A protein surface that mixes oily side chains, exposed backbone and opposite charges side by side poses an awkward chemical problem: a binder has to cover the greasy parts without stranding polar groups away from water. The site here is such a patch, made of loops and a little strand on a leucine-rich repeat domain-containing protein from Adlercreutzia.

The target sequence: MTLYKPSFGAERPKVITIPREFTGIADRAFEGWTSLQKVILPKGIEYIGHNAFNGCSSLQSVDIPKSVKEIGDWAFKECCSLRSVVIPEGVKKYPGLRSRGASTFDR

The starting design, a helical minibinder of 86 residues: GEGEQEELKKILSLENLRKLFRFIVRFAEENKLNLKKIKKNRKKVRKKLEKIKKRARTEEVKQMVLQHLVIVEMIFDEIIHKARQQ

A model of the two together, with the target as the first chain:
């Protein structure tokens, strides 16, 4: 996927609720969103892409619904404010992802 | 005024965002993923949202319009990617 540069500058919401029509988060979709504090994922979401939240340094929480089947590599890399994330049972894992969340949570 | 901000909150409801999402997808499908038409629609939708952004005075309305801008941007990126694949 080609990395998209925002057309309206660097201004991003602090909290985002993803509409239920979405079934996935694309690779790098929120990469580098340093102001993002919370994301509310829809109950029907099935996948979270590679690096999807890489660099979301202010992200404090994310609740991963049980519907998620795949989480990409480095999805939560450099989420320095995220203390933990619970990975649902049965998630297909890429090398380097842990079931308790990113292994680098405790700096 | 305050009445204007309440009107904007109605326009920027999650239900209206979902309607806008469905419109964008249907427009692309009805035009057979024609890239030129999709990009023109993107420009029109973005222009409308930017006008609303300029009227936002409260933090609540500002956050709602930013959410709309972002979700719409992500929708069009996916659709344009698909159009380039055909």
């Amino acid at each position: 996927m080609t990395l998209y540069k925002p057309s309206f500058g660097a201004e991003r919401p602090k909290v985002i609720t993803i509409p239920r029509e979405f079934t996935g988060i694309a690779d790098r979709a929120f990469e580098g969103w340093t102001s993002l504090q919370k994301v509310i994922l829809p109950k029907g979401i099935e996948y979270i892409g590679h690096n999807a939240f890489n660099g979301c340094s202010s992200l404090q929480s994310v609740d991963i619904p049980k519907s998620v089947k795949e989480i990409g590599d480095w999805a939560f890399k450099e989420c320095c404010s995220l203390r933990s994330v619970v990975i649902p049972e049965g998630v297909k894992k890429y090398p380097g992802l842990r079931s308790r969340g990113a292994s680098t949570f405790d700096r | 005024g305050e009445g204007e901000q309440e009107e904007l909150k109605k326009i920027l409801s999650l239900e209206n965002l979902r309607k806008l999402f469905r419109f964008i997808v249907r427009f692309a499908e009805e035009n057979k993923l024609n890239l030129k038409k999709i990009k023109k629609n993107r420009k029109k939708v973005r222009k409308k949202l930017e006008k609303i952004k300029k009227r936002a005075r409260t933090e609540e309305v500002k956050q709602m319009v930013l959410q709309h801008l972002v979700i719409v941007e992500m929708i069009f990126d996916e659709i344009i990617h698909k159009a380039r694949q055909q």

Structures and outcomes alike are computed, so every gain, loss or tie in binding is a prediction and not a measurement. At the start, the binder's helix 4 makes most of the contacts, while helix 2 sits against target residues P19 to F22. Each trial modifies the current lead, the best design so far.

The first trial changes Q to E at position 63, on helix 4. With it in place, predicted binding stays level. Both side chains hydrogen bond to the backbone of target K14, and the glutamate's extra packing against that lysine brings no evident benefit. The starting design remains the current lead.

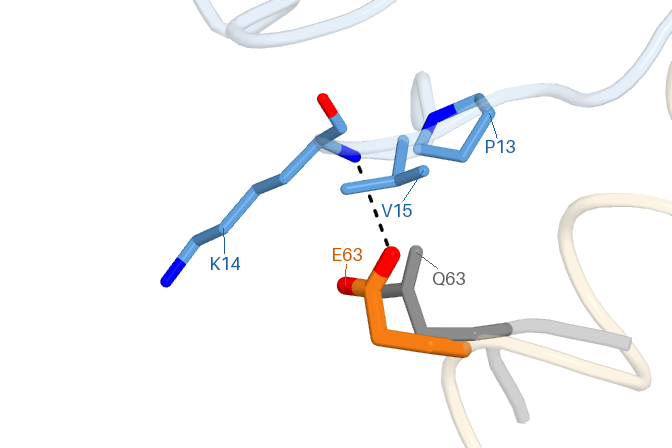
Q to E at position 63 near target P13, K14 and V15, with the old side chain gray, the new one orange and target residues blue. Here and below, any dashes link polar atoms that lie close in one sampled model; a bond that most other predictions lack is treated as absent in the text.

Next come Q to W at position 63 and V to L at position 70, and the binder is expected to bind far worse. The original valine nestles among target F8, P13, I16 and W33. Larger side chains may not fit, but the variant cannot be placed reliably on the target, and neither substitution can be singled out.

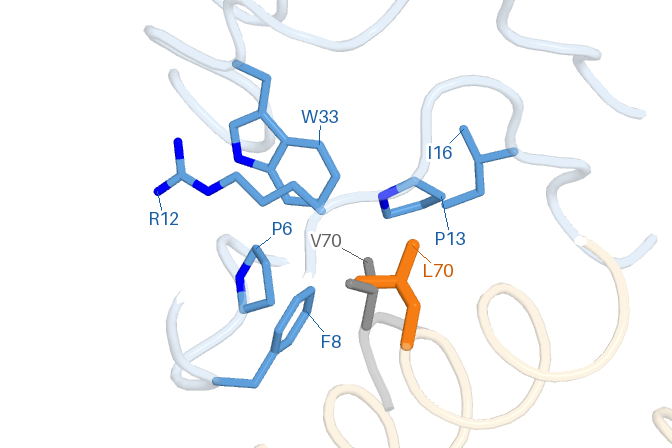
V to L at position 70, among target F8, P13, I16 and W33.

Changing R to Q at position 18 and R to S at position 46 basically leaves predicted binding as it was. Binder R18 forms a salt bridge with target E21 but sits near the like charge of target R20. Glutamine trades both for a hydrogen bond to R20, perhaps an even exchange. On helix 3, position 46 loses only a glancing touch with target Y4. Neither substitution is kept.

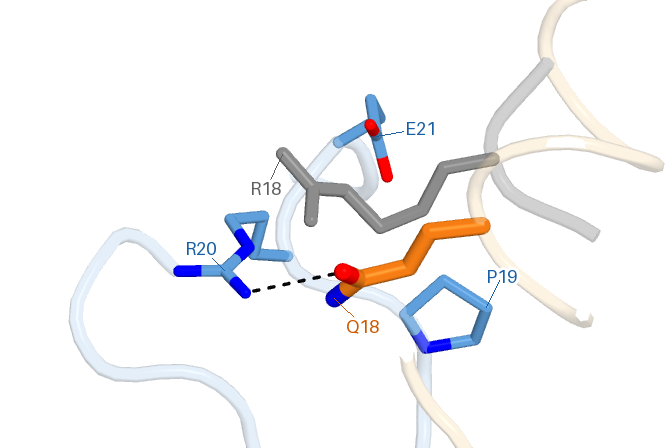
R to Q at position 18, beside target P19, R20 and E21.

For D to E at position 77 together with E to Y at position 78, modelled binding improves on the current lead. Position 77 moves from lying against target Y4 to hydrogen bonding with S7. Position 78, which only grazed target M1, now spreads over M1, T2 and Y4. Longer reach and a broad aromatic ring could both help this end of helix 4, and the pair is carried forward.

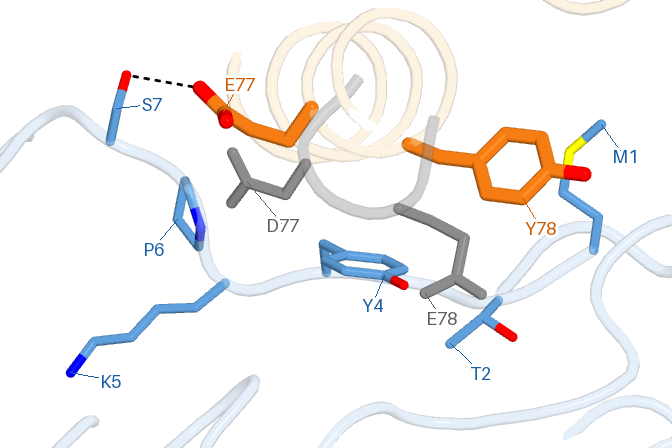
D to E at position 77 and E to Y at position 78, with target M1, T2, Y4 and S7.

With F to I at position 21, on helix 2, predicted binding rises. The phenylalanine touched target M1 and E21, whereas isoleucine meets P19 and E21. Nearby, binder L17 settles against target P19 and binder V25 against target M1, suggesting that a smaller side chain lets the helix seat better. This becomes the current lead.

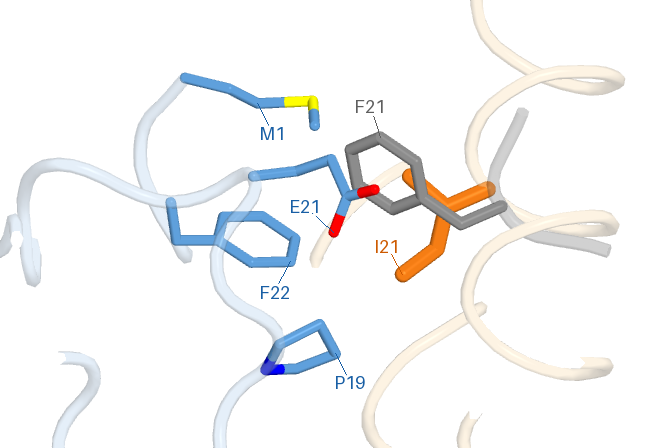
F to I at position 21, near target M1, P19, E21 and F22.

Given R to F at position 46 and I to F at position 71, the binder is predicted to bind worse. Position 46 has no lasting contact either way. The ring at 71 keeps the isoleucine's target partners, L3, I16 and P19, and adds T17 and I18, but binder Q67 slips off target I16 and binder E77 off target P6. Crowding is one possible reading, though the two substitutions are not separated.

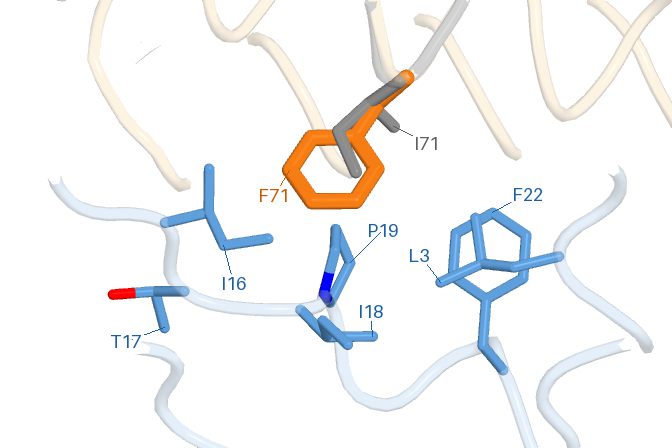
I to F at position 71, among target L3, I16, T17, I18 and P19.

What R to H at position 18 and R to G at position 22 do together is leave computed binding where it was. Both salt bridges to target E21 disappear, but histidine hydrogen bonds to target R20 and E21 and rests on P19, which may compensate. The current lead keeps its arginines.

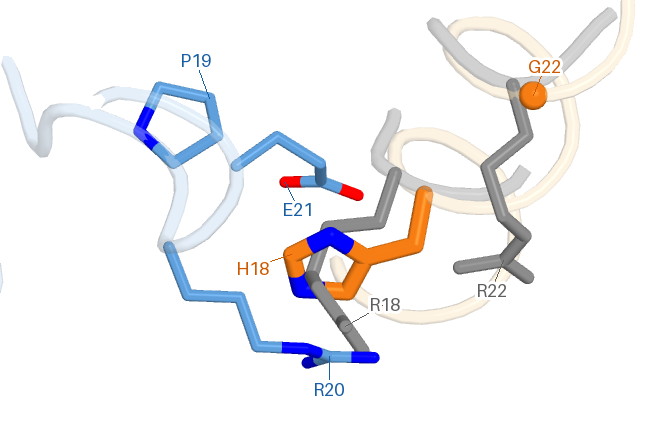
R to H at position 18 and R to G at position 22, facing target P19, R20 and E21.

For E to D at position 77, predicted binding deteriorates. The shorter acid still hydrogen bonds to target S7, including its backbone, but no longer leans on P6. Since binder Y78 stays in place, this reversal shows that the glutamate contributes in its own right, probably through its extra reach.

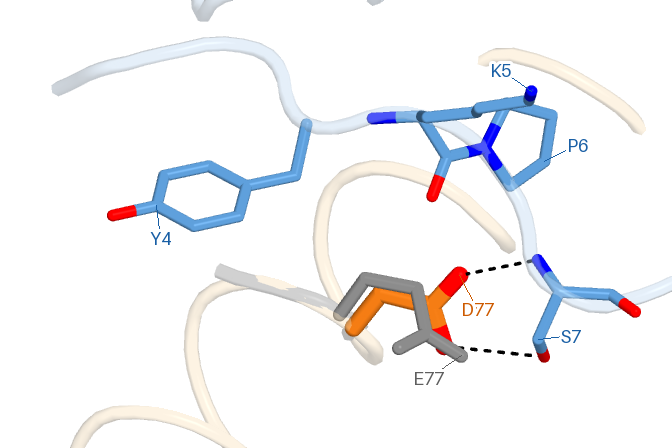
E to D at position 77, along target Y4, K5, P6 and S7.

With R to Q at position 18 and Q to L at position 67, modelled binding falls. Leucine still touches target I16 but cannot make glutamine's hydrogen bond to the backbone of target T17. Position 18 again gives up its salt bridge. That was tolerated in an earlier pairing, so suspicion falls on position 67, without proof.

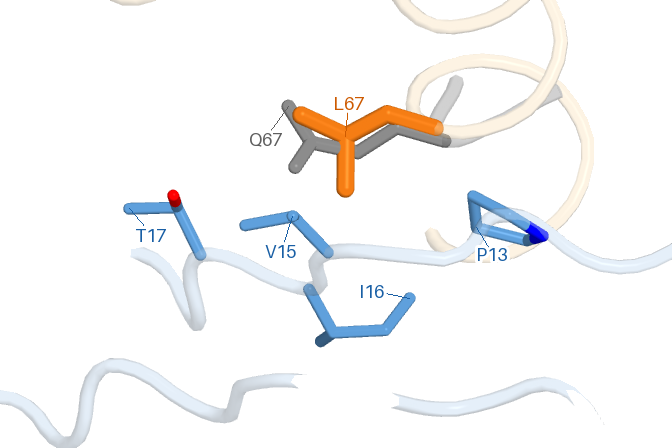
Q to L at position 67, beside target P13, V15, I16 and T17.

With I to L at position 75, the binder is expected to bind the target better. Both isomers rest on target F22, so the local contact does not explain the gain. Next door, however, binder M74 acquires a backbone-to-backbone hydrogen bond with target Y4. Moving the side chain's branch point may let the main chains approach more comfortably. The leucine joins the current lead.

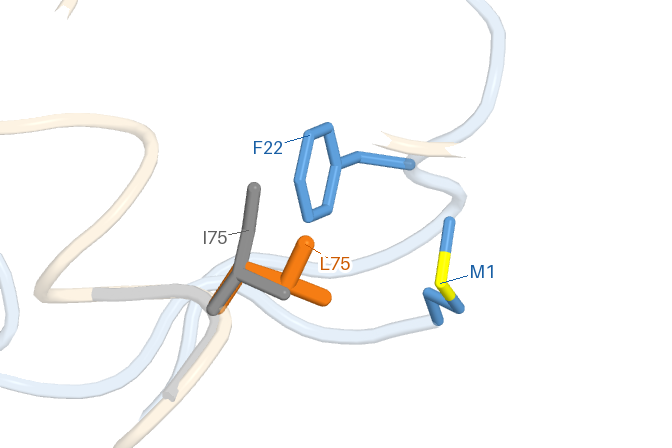
I to L at position 75, near target M1 and F22.

Changing R to D at position 18 reduces predicted binding. The charge reversal creates a salt bridge with target R20 but puts an acid beside E21, so the repulsion simply moves. Binder I21 and I71 also lose touch with target F22, and the backbone bond to target Y4 goes, hinting at a wider shift in fit.

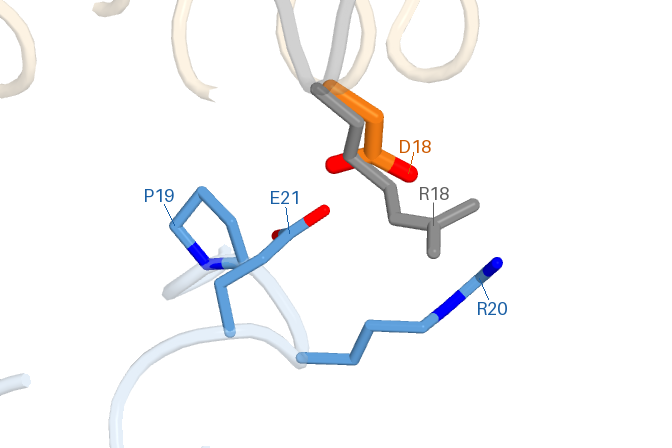
R to D at position 18, facing target P19, R20 and E21.

For Q to M at position 67 plus E to F at position 77, computed binding deteriorates sharply. Methionine lies against target I16 and T17, and phenylalanine against Y4, but the hydrogen bonds to target T17 and S7 vanish, as does binder M74's backbone bond. Nonpolar contact seems a poor replacement for this set of polar links.

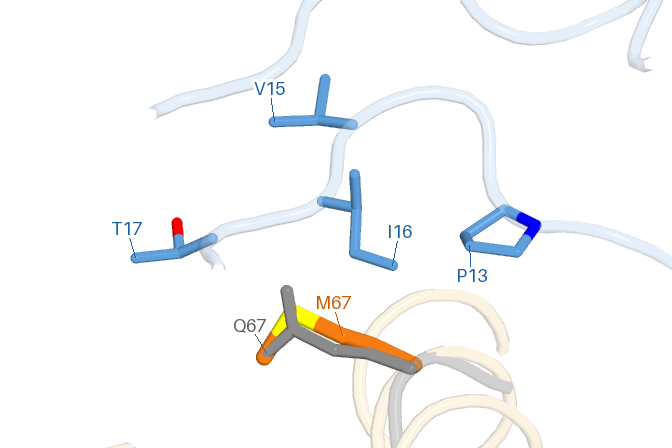
Q to M at position 67, beside target P13, V15, I16 and T17.

With E to M at position 59, predicted binding holds level. The glutamate, early in helix 4, only brushes target K14, and methionine finds no stable partner, so there is apparently little to lose. The current lead stands.

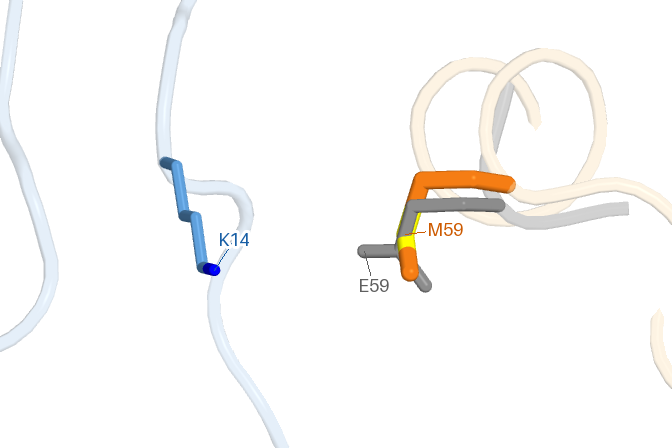
E to M at position 59, near target K14.

Given E to I at position 73, the binder is expected to bind about the same. Isoleucine keeps contact with target P6 while giving up F8 and a hydrogen bond to S7. Binder E77 engages that serine more fully, which may cover the loss. The substitution is not kept.

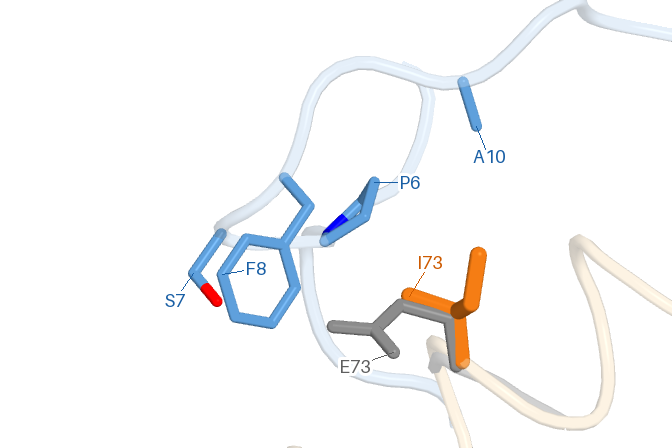
E to I at position 73, along target P6, S7 and F8.

What L to P at position 14 does, basically, is leave modelled binding as it was. The leucine only skims target T17 and P19, and proline makes no persistent contact. Proline often disrupts helices, but this spot early in helix 2 seems to tolerate it. The current lead retains leucine.

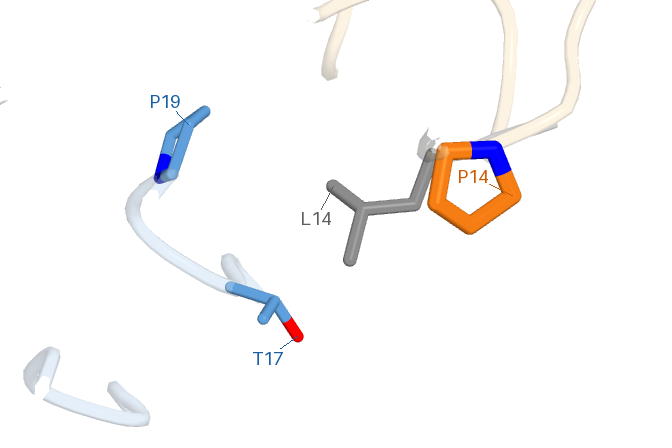
L to P at position 14, near target T17 and P19.

For E to H at position 77, predicted binding weakens relative to the current lead. Histidine lies against target Y4 and hydrogen bonds to the backbone of K5. These gains apparently fail to repay the lost bond to target S7 and the lost backbone link between binder M74 and target Y4.

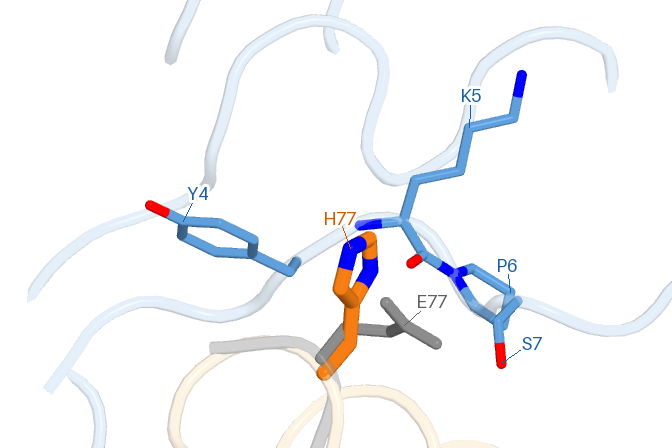
E to H at position 77, along target Y4, K5, P6 and S7.

With I to V at position 21, computed binding stays level. Valine keeps target E21 and F22 and exchanges P19 for M1. Either compact, branched side chain seems to suit this spot, and isoleucine stays.

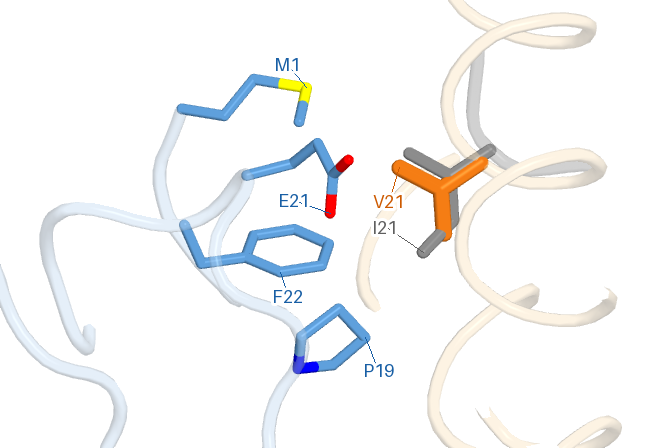
I to V at position 21, near target M1, P19, E21 and F22.

With M to Y at position 74 and E to V at position 77, the binder is predicted to bind far worse. The flexible methionine fits among target L3, Y4, P6, A29, F30 and W33, while the rigid tyrosine keeps only A29 and loses the backbone bond. Valine cannot hydrogen bond to target S7, and binder Y78 comes off target Y4. Both substitutions could contribute to the drop.

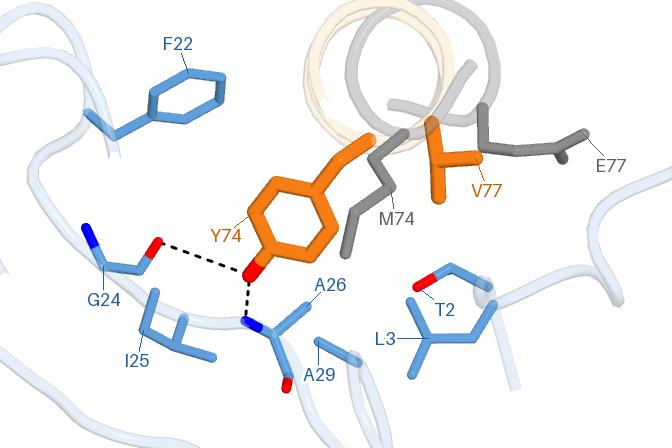
M to Y at position 74 and E to V at position 77, with target residues including T2, L3, F22 and A29.

The best design overall carries F to I at position 21, I to L at position 75, D to E at position 77 and E to Y at position 78. It is predicted to bind far better than the start, with a confidently modelled interface.

Its sequence: GEGEQEELKKILSLENLRKLIRFIVRFAEENKLNLKKIKKNRKKVRKKLEKIKKRARTEEVKQMVLQHLVIVEMLFEYIIHKARQQ

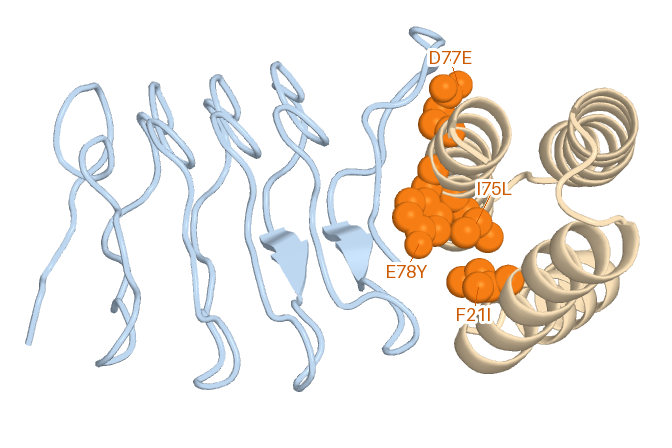
The final complex, with the target pale blue, the binder pale orange and side chains that differ from the start as orange spheres.

The predictions favor a hydrophobic center on helix 4, flanked by polar links. Binder V70 and I71 cover nonpolar target surface, L75 meets target F22, and a flexible M74 reaches target F30 and W33 while its backbone pairs with target Y4. Around them, the favored residues are a glutamine at 67 for the backbone of target T17, a glutamate at 77 for target S7, and a tyrosine at 78 across the target's N-terminus, though that tyrosine is never tested alone. On helix 2, position 21 does best with isoleucine or valine.

Binder positions 14, 59 and 73 tolerate the single substitutions tried. The predictions argue against aspartate at 18, against aspartate or histidine at 77 and, on the evidence of paired substitutions, against extra bulk at 70, 71 or 74 and nonpolar replacements at 67 or 77.